Target, the protein component of ribonuclease P from Gammaproteobacteria: MTSYTFTRELRLLTPAQFKSVFAKPIKASSAEITLLAIPNSEQHPRIGLTVAKRFVKKAHQRNRIKRIIRDNFRLHQHELPPVDIVVLVRNGVVEMENAELHKLVEKLWRKLTRRYNG

Starting antibody Fv: VH: DVKLVESGGGLVKLGGSLKLSCAASGFTFDDFIMSWVRQTPEKRLELVAVISGLGWFKYYPDTVKGRFTISRDNAQNTLYLQMSSLKSEDTALYYCARQKKDDRGIFDYWGQGTTLTVSS VL: DVVMTQTPLSLPVSLGDQASISCRSSQSLVSSDGTNSLHWYLQKPGQSPKLLIYKASNRASGVPDRFSGSGSGTDFTLKISRVEAEDLGVYFCSQDLQVQVTFGGGTKLEIK

Numbering runs sequentially along each chain. Antibody residues are marked VH or VL, and unmarked residues belong to the target. Structures and changes in binding were all calculated, and none was checked by experiment.

The site joined the target's N-terminus, a loop around Gln43, the stretch from His76 to Pro82, and the C-terminal helix. In the starting model, CDR-H2 lay around Glu79 and against that helix, CDR-H3 reached from the N-terminus to Leu80, and VL met Glu42, Gln43 and Pro82. Each trial was built on the incumbent, the best design up to that point, and compared with it.

## Trial 1: VH D31E + VH F57L

VH Asp31 grazed Thr2 and Tyr4, while VH Phe57 rested against Pro81 and Tyr116. The variant was predicted to bind far more weakly. It could not be placed reliably on the target. Leucine may have lacked the flat face that suits proline and tyrosine rings, though the substitutions were not tested separately.

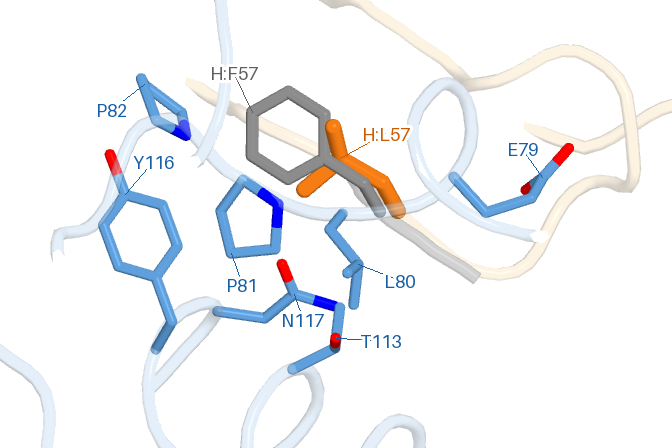
VH F57L overlaid on the incumbent's pose near Pro81 and Tyr116, with the old side chain gray, the new one orange and target residues blue. Dashes in these pictures mark polar contacts in a single prediction; the text goes by what most predictions agree on, which may be fewer bonds.

## Trial 2: VH F57M + VL L97I

The same phenylalanine was replaced along with VL Leu97, which brushed Ser41 and Gln43. Predicted binding was greatly reduced, and no dependable complex emerged. Flexible methionine, like leucine, may have been a poor stand-in for the ring, although the VL change could have contributed.

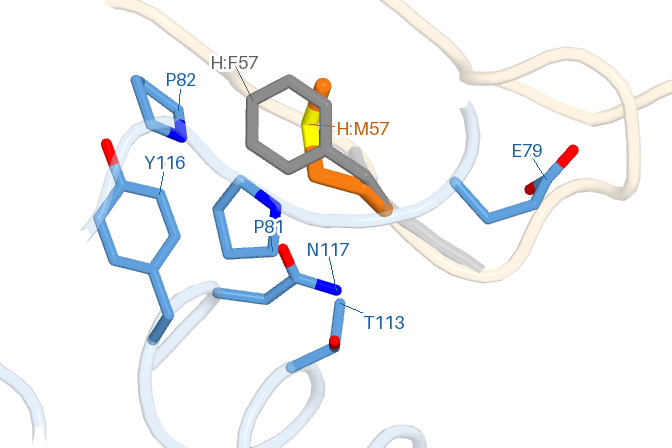
VH F57M overlaid on the incumbent's pose beside Pro81, Pro82 and Tyr116.

## Trial 3: VH K101Y + VL S37Y

VH Lys101 lay against Thr2 and hydrogen-bonded to it, and VL Ser37 just reached Gln43. Introducing the tyrosines was computed to be very unfavorable. The binding mode became uncertain, perhaps through crowding or loss of the lysine's bond.

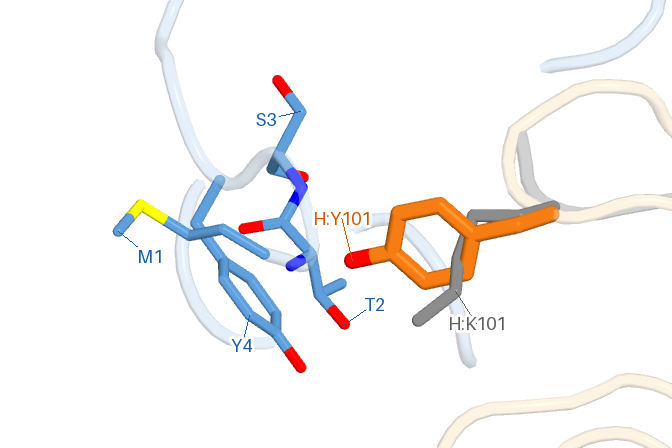
VH K101Y overlaid on the incumbent's pose by Met1, Thr2 and Ser3.

## Trial 4: VH I33M + VH W56T

VH Ile33 skimmed His78. VH Trp56 nestled among His76, Glu79, Leu80, Glu106, Trp109 and Arg110, its backbone bonded to Glu79. The pair was predicted to be very harmful, leaving no trustworthy model. The tryptophan was the likelier loss, since threonine could cover little of the surface beneath an indole.

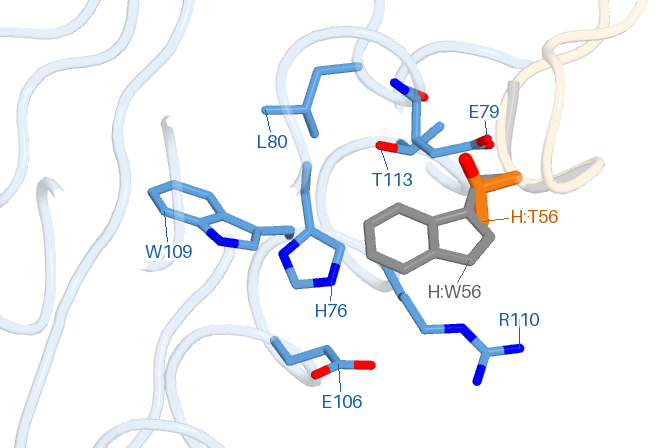
VH W56T overlaid on the incumbent's pose among His76, Glu79, Trp109 and Arg110.

## Trial 5: VH G55L + VH R104K

VH Gly55 was only lightly in contact with Glu79. VH Arg104 leaned on Gln43 and hydrogen-bonded to the backbone of Gln43, Gln77 and Leu80. Predicted binding fell sharply, and the Fv found no settled position. Lysine kept the charge but probably could not bridge those carbonyls as a guanidinium could, and leucine may also have strained CDR-H2.

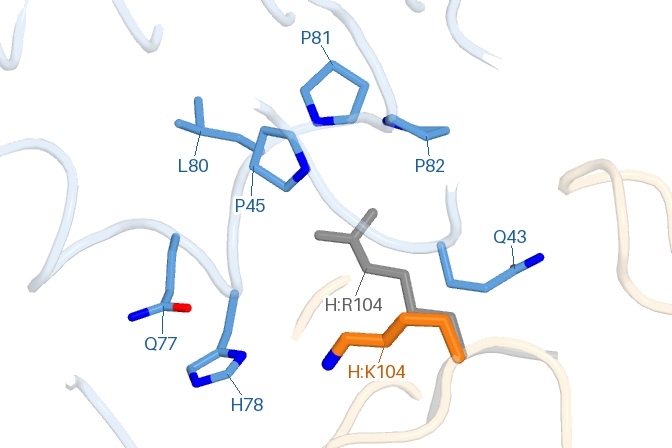
VH R104K overlaid on the incumbent's pose near Gln43, Gln77 and Leu80.

## Trial 6: VH R104G + VL V99I

This trial removed the bridging arginine side chain and enlarged VL Val99, which sat against Pro82. Much weaker binding was predicted, with no credible arrangement of the complex. Losing the arginine's hydrogen bonds seemed explanation enough, but the isoleucine's share was unknown.

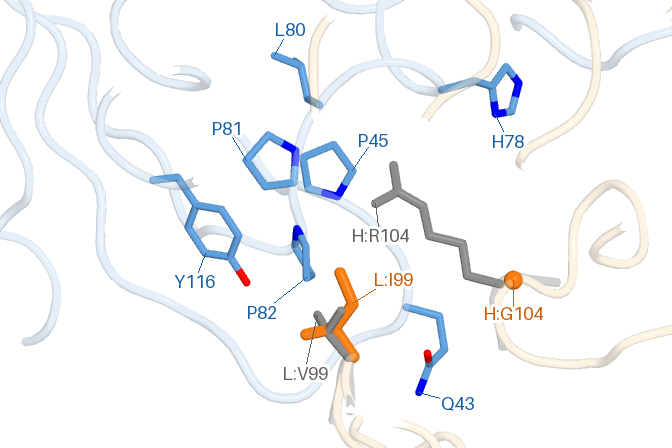
VH R104G + VL V99I overlaid on the incumbent's pose near Gln43, Leu80 and Pro82.

## Trial 7: VH L54N + VH W56L

VH Leu54 held Glu79 through a backbone hydrogen bond and close packing, near the broad footprint of VH Trp56. The combination was computed to be strongly unfavorable. No reliable interface remained to inspect, but both substitutions removed nonpolar surface, and hydrophobicity alone may not have replaced the indole's breadth.

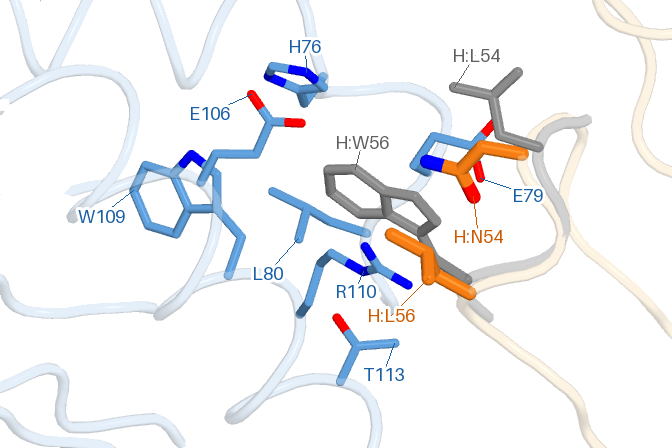
VH L54N + VH W56L overlaid on the incumbent's pose around Glu79, Trp109 and Arg110.

## Trial 8: VH I33D + VL S37A

Both original residues had marginal contacts, VH Ile33 with His78 and VL Ser37 with Gln43. The variant was predicted to bind much more weakly, and its placement was unresolved. Such faint contacts did not explain this, though a new carboxylate near Glu79 may have been costly.

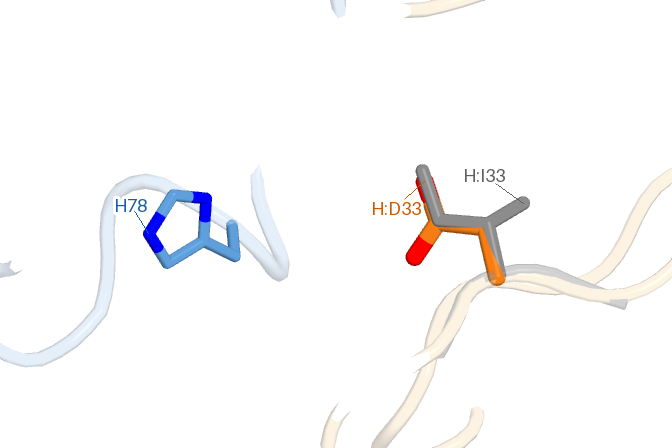
VH I33D overlaid on the incumbent's pose beside His78.

## Trial 9: VH K101S + VH R104Y

These CDR-H3 substitutions replaced the lysine bonded to Thr2 and the arginine bonded to the target's backbone. They were predicted to be severely harmful, and gave no convincing complex. Two positive charges disappeared, and a tyrosine hydroxyl was unlikely to reproduce the arginine's network.

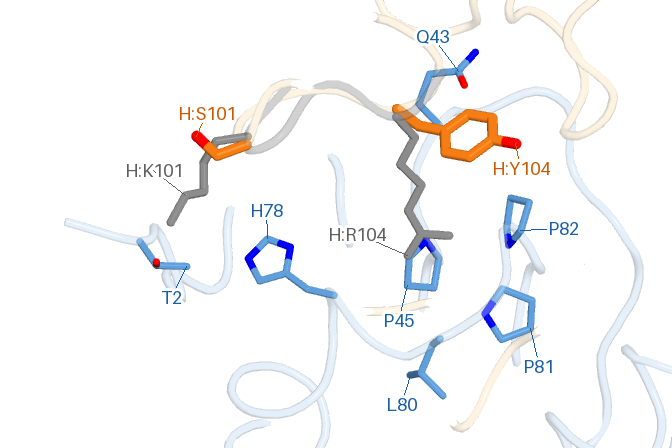
VH K101S + VH R104Y overlaid on the incumbent's pose near Thr2, Gln43 and Leu80.

## Trial 10: VH D31E + VH G53L

VH Asp31 lay loosely by Thr2 and Tyr4, and VH Gly53 made a backbone hydrogen bond to Glu79. The variant was predicted to bind more tightly and became the incumbent. VH Leu53 kept that bond while settling against His78, and the backbone of VH Glu31 bonded to Thr2. Either gain could have helped. The return of VH D31E also cast more suspicion on VH F57L in trial 1.

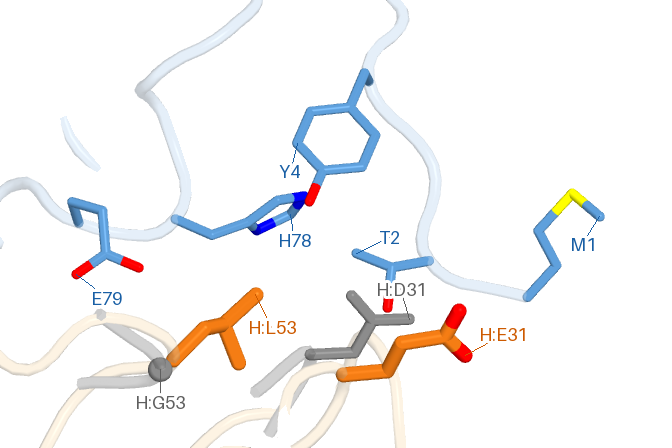
VH D31E + VH G53L with Thr2, His78 and Glu79.

## Trial 11: VH E31N + VH S52N

VH Glu31 had its new backbone bond to Thr2, while VH Ser52 fitted against Glu79 and hydrogen-bonded to it. Predicted binding was drastically reduced, and the model was too uncertain to read. Asparagine may have been too large for the serine's place, although the change at VH 31 could also have mattered.

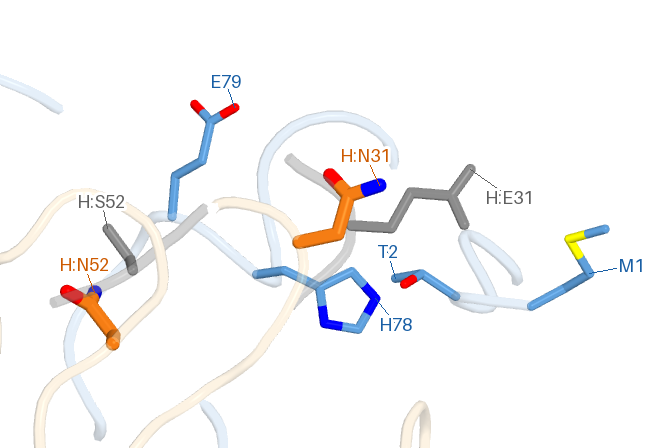
VH E31N + VH S52N with Thr2 and Glu79.

## Trial 12: VH L53V + VL S32R

VH Leu53 covered His78 and bonded to Glu79 through its backbone, and VL Ser32 hydrogen-bonded to Glu42. This pair was computed to be unfavorable. Valine retained the backbone bond but lost His78. The arginine lay along Glu9 and Glu42 and bonded to the Glu9 backbone, yet gave up the Glu42 bond and approached Arg46. Lost packing and charge repulsion plausibly outweighed the gains, which included VH Asp102 meeting Ser3.

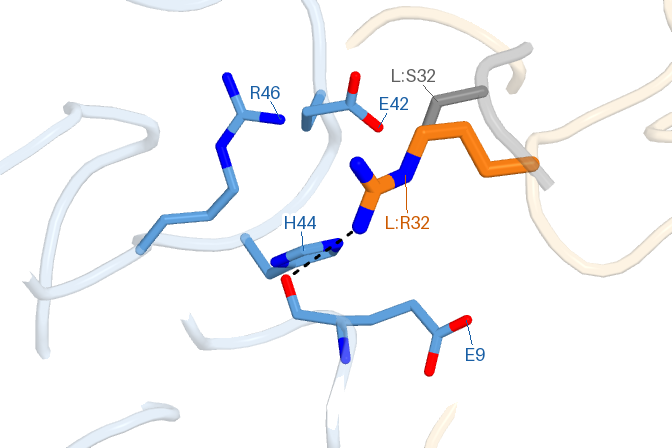
VL S32R among Glu9, Glu42 and Arg46.

## Trial 13: VH I33F + VL D96S

VH Ile33 by now had no persistent target contact, and VL Asp96 bonded to Gln43 through its backbone. Predicted binding was improved, so both substitutions were carried forward. The phenylalanine reached His78, the serine preserved the Gln43 bond, and VH Arg104 traded its Leu80 backbone bond for one to His78. The added packing or removal of an unneeded charge may have been responsible.

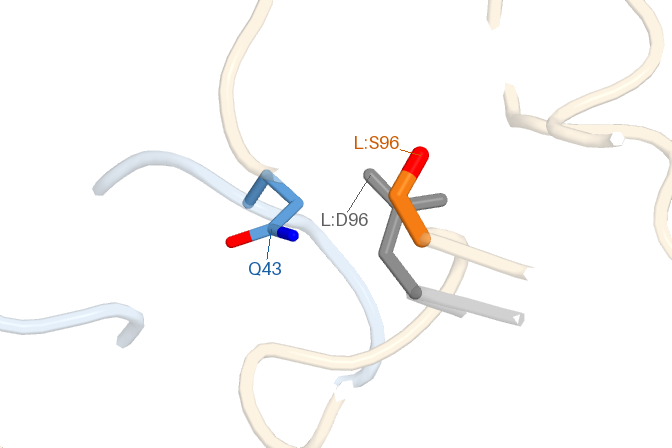
VL D96S beside Gln43.

## Trial 14: VH F33M + VL V99P

VH Phe33 rested on His78, and VL Val99 on Pro82. These substitutions were predicted to be helpful, giving a new incumbent. Methionine made no lasting target contact, proline stayed against Pro82, and VH Arg104 switched back from His78 to the Leu80 backbone. The contacts offered no clear explanation, though proline may have stiffened CDR-L3 in a useful shape.

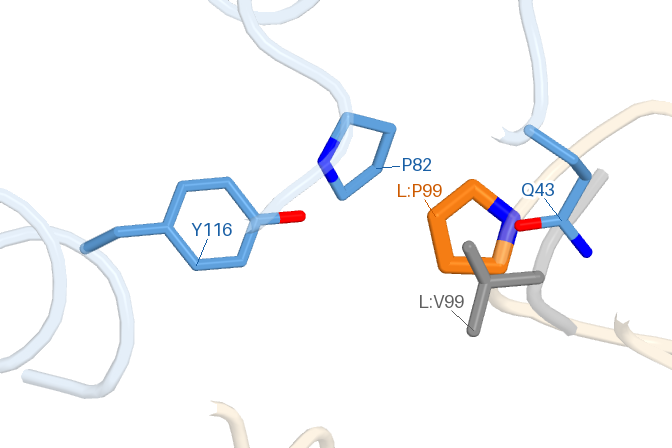
VL V99P with Gln43, Pro82 and Tyr116.

## Trial 15: VH G55L + VL S96T

In the incumbent, VH Gly55 and VL Ser96 made backbone hydrogen bonds to Glu79 and Gln43, respectively. The variant was predicted to bind more weakly and was set aside. Threonine kept its bond, but leucine only skimmed Glu79. Although VH Trp56 regained contact with Leu80 and Trp109, the loop may have needed glycine's conformational freedom, a reading consistent with trial 5.

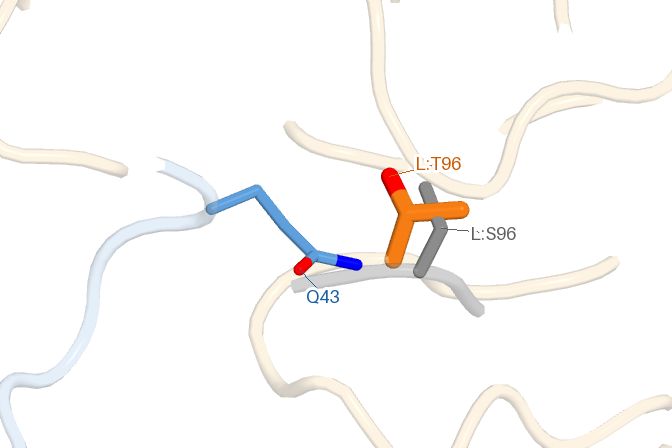
VL S96T beside Gln43.

## The resulting design

The best design came from trial 14 and carried VH D31E + VH I33M + VH G53L + VL D96S + VL V99P. It had a confidently modelled interface and was predicted to bind far more tightly than the starting Fv.

Final sequence: VH: DVKLVESGGGLVKLGGSLKLSCAASGFTFDEFMMSWVRQTPEKRLELVAVISLLGWFKYYPDTVKGRFTISRDNAQNTLYLQMSSLKSEDTALYYCARQKKDDRGIFDYWGQGTTLTVSS VL: DVVMTQTPLSLPVSLGDQASISCRSSQSLVSSDGTNSLHWYLQKPGQSPKLLIYKASNRASGVPDRFSGSGSGTDFTLKISRVEAEDLGVYFCSQSLQPQVTFGGGTKLEIK

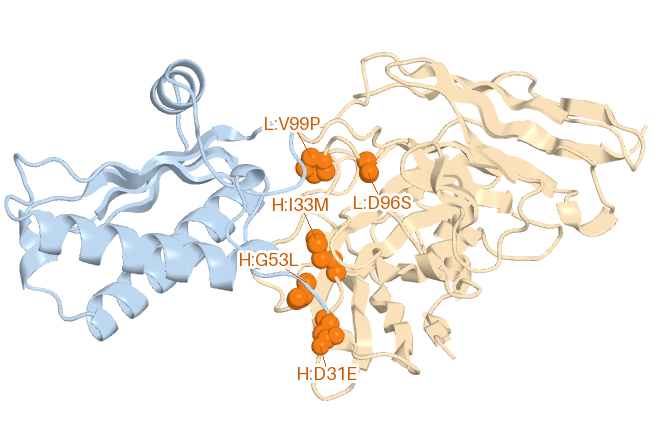
The whole final complex, with the target pale blue, the Fv pale orange and side chains that differ from the start as orange spheres.

## What the target wanted

Because substitutions came in pairs, these preferences were inferred from patterns across trials. The predictions favored a CDR-H2 that surrounded Glu79 with hydrogen bonds, from a small serine at VH 52 and the backbone of VH 53 to 56, with glycine at VH 55. They favored leucine at VH 53 to cover His78, leucine at VH 54 against Glu79, tryptophan at VH 56 against His76, Glu106 and Arg110, and phenylalanine at VH 57 over Pro81 and Tyr116.

In CDR-H3, the models preferred arginine at VH 104 to bridge the backbone of Gln43, Gln77 and Leu80, and lysine at VH 101 by the N-terminus. Serines suited VL 32 and VL 96, at Glu42 and Gln43, and proline suited VL 99 against Pro82. VH 33 accepted nonpolar residues without needing a steady contact.

The predictions argued against shrinking the CDR-H2 aromatics, replacing VH Arg104 even with lysine, enlarging VH 52 or 55, placing aspartate at VH 33, and bringing positive charge close to Arg46.